Antibody mutations against a halobacterial output domain

The target was the halobacterial output domain-containing protein from Halococcus.

Target sequence: MSTTESLTNRERVENALAALLETDENGNSYRYFRASDLNDIDPEVSGAIAGSHLPTIEEESPLSNGLVVDRYTDTDCGPTLWTVRREQ

Starting antibody Fv, numbered sequentially along each chain: VH: QVQLVQSGAEVKKPGASVKVSCKASGYTFKYHPLNWVRQAPGQGLEWMGWITPKLGLTNYAQKVQGRVTMTADTSTSTAYMDLRSLRSDDTAVYYCAREYLKTDGDIREYIDVWGQGTTVTVSS VL: DIVMTQTPLSLSVTPGQPASISCKSSQSLLDSNGFTLLYWYLQKPGQPPQLLIYEASNRYSGVPDRFSGSGSGTDFTLKISRVEAEDVGIYYCMQDLKLPYTFGQGTKVEIK

Computed backbone of the complex, before any changes:
């Protein structure tokens, strides 16, 4: 079985975002998600870990691999909803 | 109460343009995608495209690609569909329809509320 | 494009009797998360379409329980257990699994 090099939490979040986007079946080219949804992709990425990195990832978007993250809704009554897409 | 109110009927000549408005009320306009669907006389429903008002992202059906522009003004909660280079086969009732984005569990989407429709007649 | 085929195209029903409408898709409407992206709409005379059933079997808010949706994969059914006068109109199935979103041809339901 492969030995994986140690990844930072930021790198795990970015990898999970890329993987989430690859599940886009309908060709809309973007996905809605909550920070906690990334845990379904990578068990090491808790909602707290994802939530701590997403604002910075949004600010730095587009990333070098073309990912764009936007905050979609404010969190008046629930967790923030985000979108991820690839730069066109 | 969620409501979409569209602009009035239009009569146009081939080659002209039409801009249909869709004013939303009773929900947070910017957070829900909006679809445009048309229905030619005596025919079924044809999806034209959608817009995500907060992000300004759009997707247009291939049949109208290059002739349509969908926009949204979040300050007035109004969406617009501009169809250019009109042809007689563009004669139809044009609907805006909200795509409800459900976030209280699994994230789900479905088109639930429709505007009253705008009749556009293109005749030479 | 996913082709949606409805049968019958027209249905005349005695009030109080059941009605059943079939919709077949040219490919499976099951998404990767296990949801079936099939919807039923009713367009009453002179009105815009209104949502009846979402994701194959869920009744939309305010829709009477005489309406039910079933099916999976490519074969779907809308049933009306007892047709009432207010149920007259054209019924459409729709998919939003793949762009472009597509509708069936419609099934006109009338009262005898």
């Amino acid at each position: 079985m492969s030995t994986t090099e140690s990844l930072t939490n930021r790198e795990r979040v970015e990898n999970a975002l890329a993987a989430l986007l690859e599940t886009d079946e309908n060709g809309n080219s973007y996905r809605y998600f909550r920070a906690s949804d990334l845990n379904d992709i990578d068990p090491e990425v808790s909602g707290a870990i994802a939530g701590s990195h997403l604002p910075t990832i949004e600010e730095e978007s587009p990333l070098s691999n073309g990912l764009v993250v936007d905050r979609y809704t404010d969190t008046d009554c629930g967790p923030t909803l985000w979108t991820v897409r690839r730069e066109q | 109460q969620v409501q979409l109110v569209q602009s009035g009927a239009e009569v146009k000549k081939p080659g002209a343009s039409v801009k249909v408005s869709c004013k939303a009320s009773g929900y947070t306009f910017k957070y829900h995608p909006l679809n445009w669907v048309r229905q030619a006389p005596g025919q079924g429903l044809e999806w034209m495209g959608w817009i995500t008002p907060k992000l300004g992202l759009t997707n247009y059906a291939q049949k109208v690609q290059g002739r349509v522009t969908m926009t949204a003004d979040t300050s007035t909660s109004t969406a617009y569909m501009d169809l250019r280079s009109l042809r007689s086969d563009d004669t139809a009732v044009y609907y805006c329809a909200r795509e409800y984005l459900k976030t209280d569990g699994d994230i789900r989407e479905y088109i639930d509320v429709w505007g009253q429709g705008t009749t556009v007649t293109v005749s030479s | 494009d996913i082709v949606m085929t409805q049968t019958p195209l027209s249905l005349s029903v005695t009030p109080g009797q059941p009605a059943s409408i079939s919709c077949k898709s040219s490919q499976s409407l099951l998404d990767s998360n296990g949801f079936t992206l099939l919807y039923w709409y009713l367009q009453k005379p002179g009105q815009p379409p209104q949502l009846l059933i979402y994701e194959a079997s869920n009744r939309y808010s305010g829709v009477p329980d005489r309406f039910s949706g079933s099916g999976s994969g490519t074969d779907f059914t809308l049933k009306i257990s007892r047709v009432e006068a207010e149920d007259v109109g054209i019924y459409y199935c729709m998919q939003d699994l793949k762009l472009p979103y597509t509708f069936g041809q419609g099934t006109k339901v009338e009262i005898k």

Nothing was measured in the laboratory, and every structure and effect described here came from computation.

The first mutant, light-chain p.Tyr101Phe, left computed binding essentially unchanged. The tyrosine in CDR-L3 had only grazed target Asn28, and the phenylalanine only grazed target Asn26, so the deleted hydroxyl seemed to have little to do at the interface. The starting design remained the current lead.

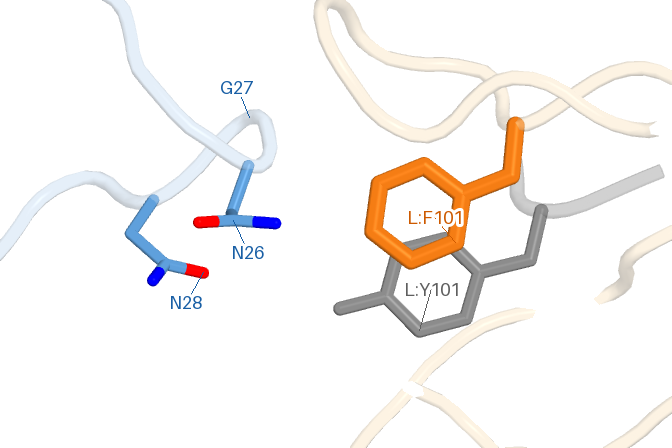
Light-chain p.Tyr101Phe near target Asn26, Gly27 and Asn28, with the old side chain gray, the new one orange and the target residues blue. Dashes in these pictures mark polar contacts in a single prediction; the text goes by what most predictions agree on, which may be fewer bonds.

Heavy-chain p.Asp106Glu/light-chain p.Tyr101Phe also made no real difference to predicted affinity. Glutamate reaches farther than aspartate, yet this CDR-H3 residue still only brushed target Arg34 and formed no salt bridge. The light-chain phenylalanine had no consistent contact with the target. Neither mutation was kept.

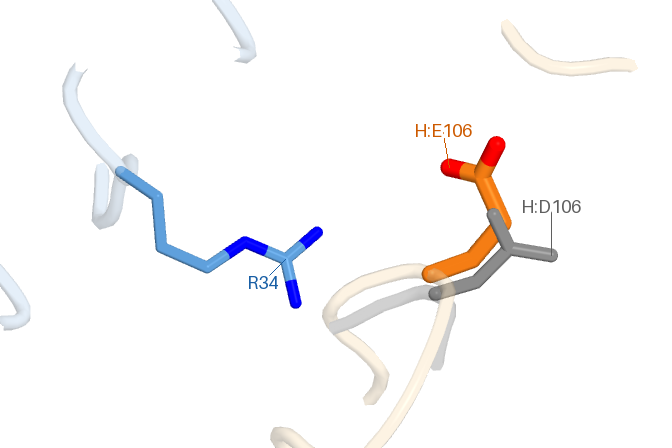
Heavy-chain p.Asp106Glu beside target Arg34.

With light-chain p.Leu97Arg, computed binding went up. The leucine in CDR-L3 had made only glancing contact with target Glu25 and Asn26. Arginine packed against Glu25, formed a salt bridge with it and hydrogen-bonded to its backbone, although light-chain Ser32 stopped packing there. A long, positively charged side chain suits an acidic loop residue, which probably explained the gain. This mutant became the current lead.

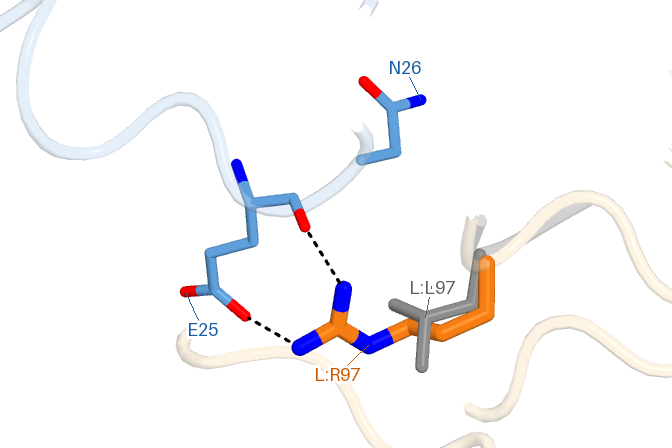
Light-chain p.Leu97Arg with target Glu25 and Asn26.

Heavy-chain p.Tyr31Ile was computed to be neutral and was set aside. In CDR-H1, the tyrosine had packed against target Tyr72 and Thr73, with one hydrogen bond from its own backbone to Tyr72 and another from its side chain to the backbone of target Asp74. Isoleucine preserved all but the bond to Asp74, which therefore appeared dispensable.

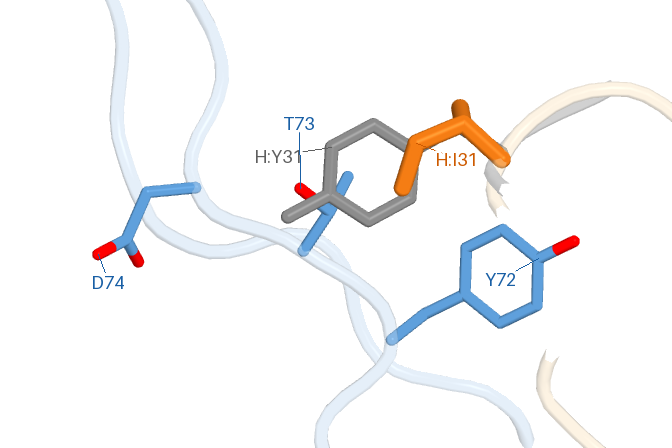
Heavy-chain p.Tyr31Ile with target Tyr72, Thr73 and Asp74.

Heavy-chain p.Leu101Phe/light-chain p.Arg97Asn was expected to be a much weaker binder than the current lead. Heavy-chain Leu101, in CDR-H3, had rested against target Tyr32 and Tyr72. Phenylalanine kept both contacts and reached target Leu81, but heavy-chain Ile107 lost its packing on target Phe33 and Arg34, and heavy-chain Thr52 lost its packing on target Tyr30. Meanwhile, the light-chain asparagine gave up the salt bridge and hydrogen bond to target Glu25. Crowding by the ring and loss of the charge pair could both have contributed, and this mutant could not separate them.

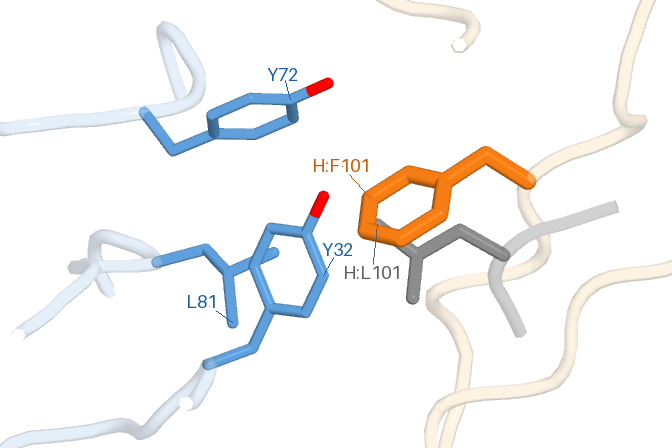
Heavy-chain p.Leu101Phe among target Tyr32, Tyr72 and Leu81.

Predicted affinity decreased sharply with heavy-chain p.Leu101Tyr alone. The complex could no longer be placed reliably, so there were no new contacts to interpret. Together with the phenylalanine mutant, this suggested that the space beside target Tyr32 and Tyr72 suited leucine better than a larger, rigid ring. Leucine stayed.

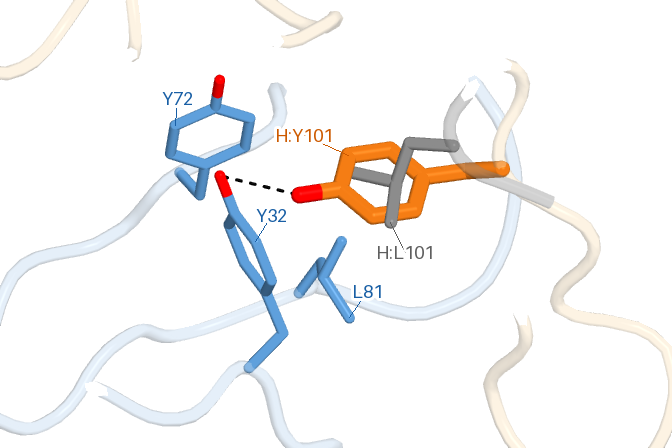
Heavy-chain p.Leu101Tyr with target Tyr32, Tyr72 and Leu81.

For heavy-chain p.Tyr31Asn/p.Leu57Asp, computed binding held about level. Leu57, in CDR-H2, had packed against target Tyr30 and Arg85. Aspartate still packed on Tyr30, hydrogen-bonded to it and formed a salt bridge with Arg85, but it also sat near the like charge of target Asp70. Heavy-chain Asn31 largely let go of target Tyr72 and Thr73, while neighboring Lys30 gained a backbone hydrogen bond to Tyr72 and a salt bridge with target Asp74. Gains and losses may have cancelled, and the current lead stood.

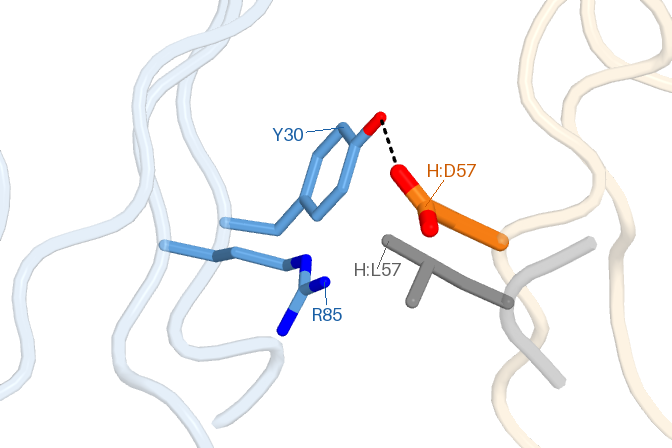
Heavy-chain p.Leu57Asp with target Tyr30 and Arg85.

Heavy-chain p.Tyr31Val had little effect on predicted affinity and was not adopted. Valine kept the backbone hydrogen bond to target Tyr72 and the packing on Thr73, while giving up the packing on Tyr72 and the bond to Asp74. Across the variants tried, this position did not seem to need an aromatic ring.

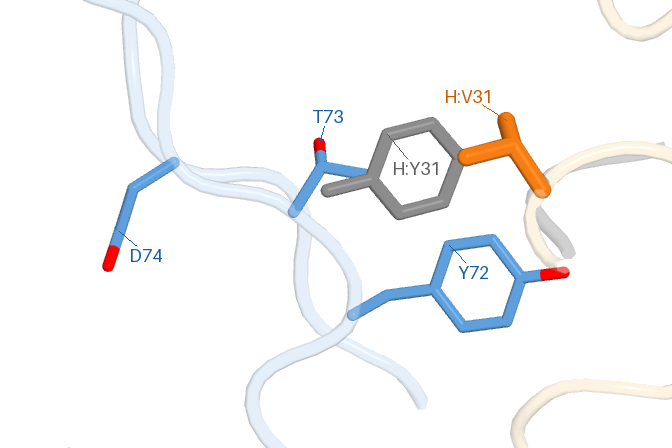
Heavy-chain p.Tyr31Val beside target Tyr72, Thr73 and Asp74.

Heavy-chain p.Ile107Arg was computed to be strongly unfavorable. The isoleucine in CDR-H3 had nestled against target Tyr32, Phe33, Arg34 and Leu81, whereas with arginine no trustworthy arrangement of the complex emerged. A plausible reading was that a long, charged side chain fitted poorly on a largely hydrophobic patch that already held a positive charge. Isoleucine was retained.

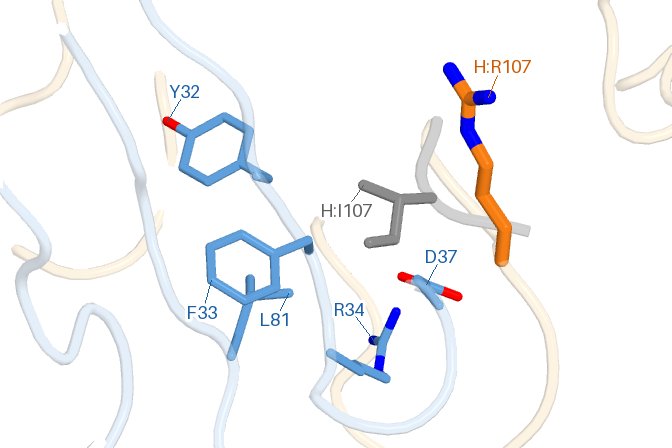
Heavy-chain p.Ile107Arg with target Tyr32, Phe33, Arg34, Asp37 and Leu81.

Light-chain p.Lys98Ser was expected to bind about as well as the current lead, and did not replace it. The lysine in CDR-L3 had hydrogen-bonded to the backbone of target Glu25, while the shorter serine only skimmed Glu25 and Asn26. The bond was apparently expendable, perhaps because light-chain Arg97 already held that loop.

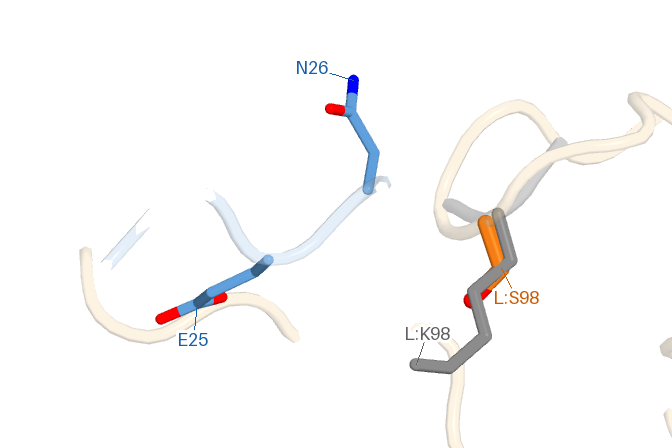
Light-chain p.Lys98Ser near target Glu25 and Asn26.

Computed binding scarcely moved with heavy-chain p.Lys30Val. Lysine and valine alike made only marginal contact with target Tyr72, consistent with a tolerant CDR-H1 position at the rim of the interface. The lysine stayed.

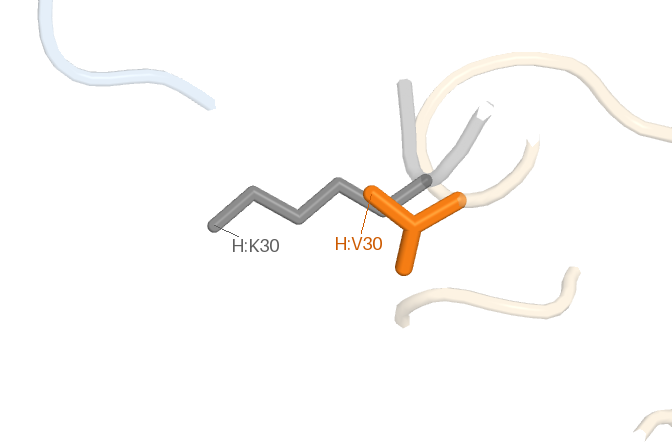
Heavy-chain p.Lys30Val, with no target residue close enough to be drawn.

Heavy-chain p.Lys54Trp made computed binding go down. The lysine in CDR-H2 had lain against target Tyr72, and tryptophan added packing on target Tyr32. However, heavy-chain Leu55 lost contact with Tyr72, heavy-chain Tyr31 lost its bond to target Asp74, and heavy-chain Ile107 came away from target Phe33. The bulky indole may have won its extra contact by unsettling the surrounding fit. It was discarded.

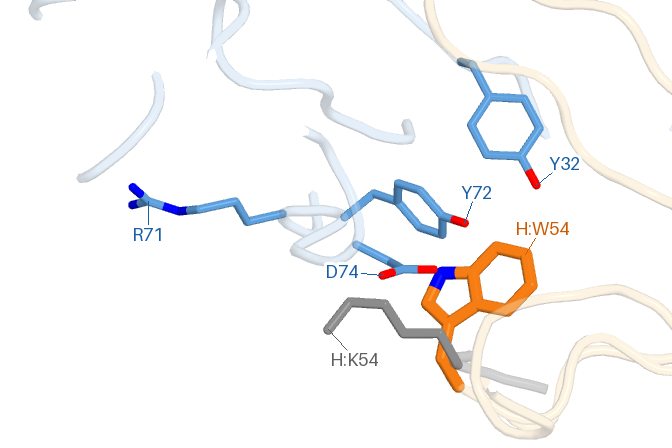
Heavy-chain p.Lys54Trp with target Tyr32, Arg71, Tyr72 and Asp74.

Predicted affinity increased with heavy-chain p.Thr52Leu/light-chain p.Asp96Asn. The leucine in CDR-H2 packed against target Tyr30, as threonine had, and the asparagine in CDR-L3 only grazed target Asn26, as aspartate had. Some heavy-chain CDR-H3 packing on target Phe33, Arg34 and Leu81 was even lost. The contacts did not explain the gain, and neither mutation could be credited alone. Both entered the current lead.

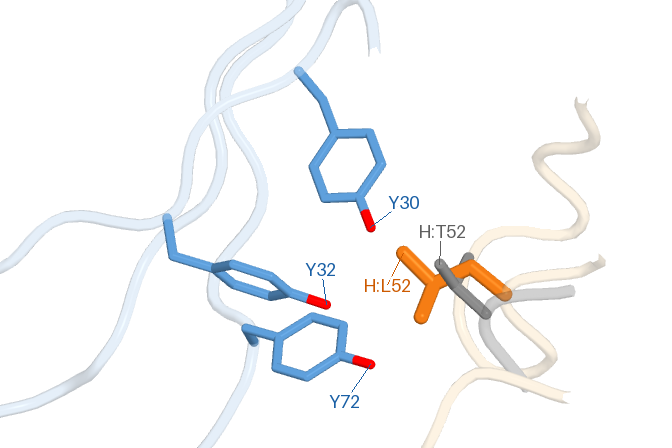
Heavy-chain p.Thr52Leu with target Tyr30, Tyr32 and Tyr72.

Heavy-chain p.Leu55Arg was expected to be a far weaker binder and was dropped. The leucine in CDR-H2 had packed across target Asp70, Tyr72 and Thr83. Arginine formed a salt bridge with Asp70 but left the other two, and heavy-chain Tyr31 lost its backbone hydrogen bond to Tyr72. Even with new contacts from heavy-chain Lys54 and Leu101, the charge pair seemed a poor exchange for leucine's close fit.

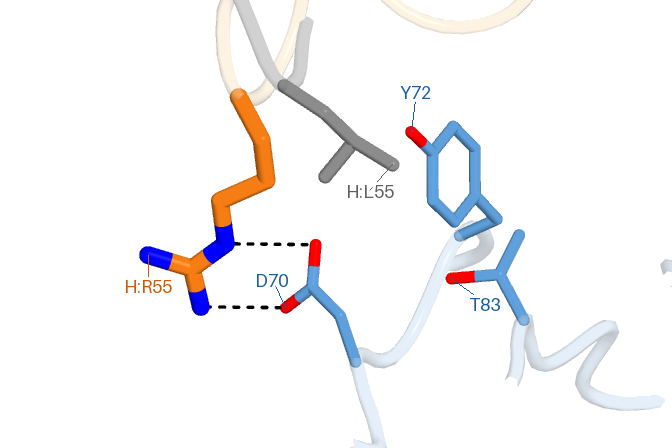
Heavy-chain p.Leu55Arg with target Asp70, Tyr72 and Thr83.

Heavy-chain p.Leu52Asn was computed to be favorable. Where leucine had simply packed against target Tyr30, asparagine hydrogen-bonded to target Tyr30, Tyr32 and Tyr72 and packed against Tyr30 and Tyr72. Heavy-chain Leu55 also gained contact with Tyr30, while heavy-chain Leu57 left target Arg85. An amide can both donate and accept hydrogen bonds, which probably made it a good partner for the clustered tyrosines. This mutant became the current lead.

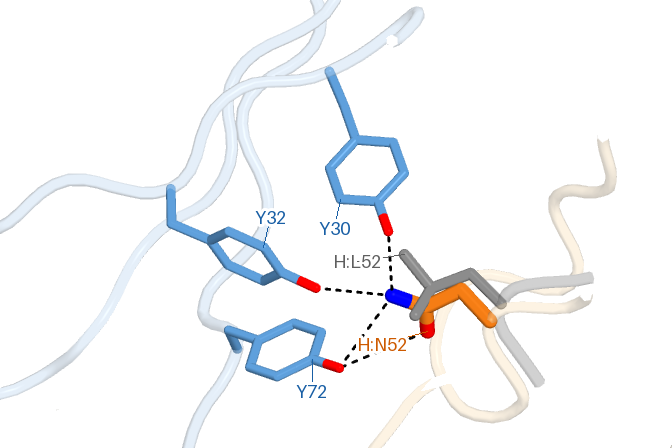
Heavy-chain p.Leu52Asn among target Tyr30, Tyr32 and Tyr72.

That design was the best overall, carrying heavy-chain p.Thr52Asn and light-chain p.Asp96Asn/p.Leu97Arg relative to the start. It was expected to be a much stronger binder than the starting antibody, although its interface was predicted with only moderate confidence.

Final antibody sequence: VH: QVQLVQSGAEVKKPGASVKVSCKASGYTFKYHPLNWVRQAPGQGLEWMGWINPKLGLTNYAQKVQGRVTMTADTSTSTAYMDLRSLRSDDTAVYYCAREYLKTDGDIREYIDVWGQGTTVTVSS VL: DIVMTQTPLSLSVTPGQPASISCKSSQSLLDSNGFTLLYWYLQKPGQPPQLLIYEASNRYSGVPDRFSGSGSGTDFTLKISRVEAEDVGIYYCMQNRKLPYTFGQGTKVEIK

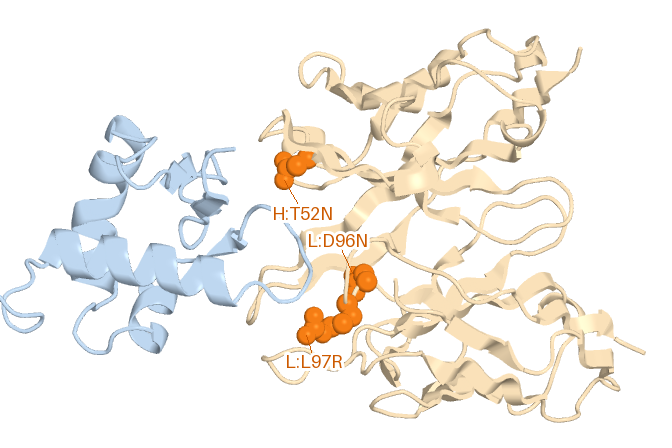
The whole final complex, with the target pale blue, the antibody pale orange and the side chains that differ from the start as orange spheres.

Taken together, the predictions favored a binder built around target Tyr30, Tyr32 and Tyr72, with a small amide at heavy-chain position 52 to hydrogen-bond to all three. Around it, they favored aliphatic side chains: heavy-chain Leu55 against target Asp70, Tyr72 and Thr83, heavy-chain Leu101 against target Tyr32 and Tyr72, and heavy-chain Ile107 against target Tyr32, Arg34 and Leu81. Heavy-chain Trp50 on target Asn28 and Tyr30, and backbone hydrogen bonds from heavy-chain Thr103 and Gly105 to target Arg34, completed this surface but were not tested. At target Glu25, the preference was for an arginine reaching from light-chain position 97. Light-chain Asn96 was retained, but its own contribution was unknown.

Heavy-chain positions 30, 31, 57 and 106 and light-chain positions 98 and 101 accepted the replacements tried with little predicted effect. The predictions argued against aromatic bulk at heavy-chain positions 54 and 101, and against arginine at heavy-chain positions 55 and 107. Positive charge was favored where it added a salt bridge at a barely used position, and disfavored where it replaced a well-packed hydrophobic side chain.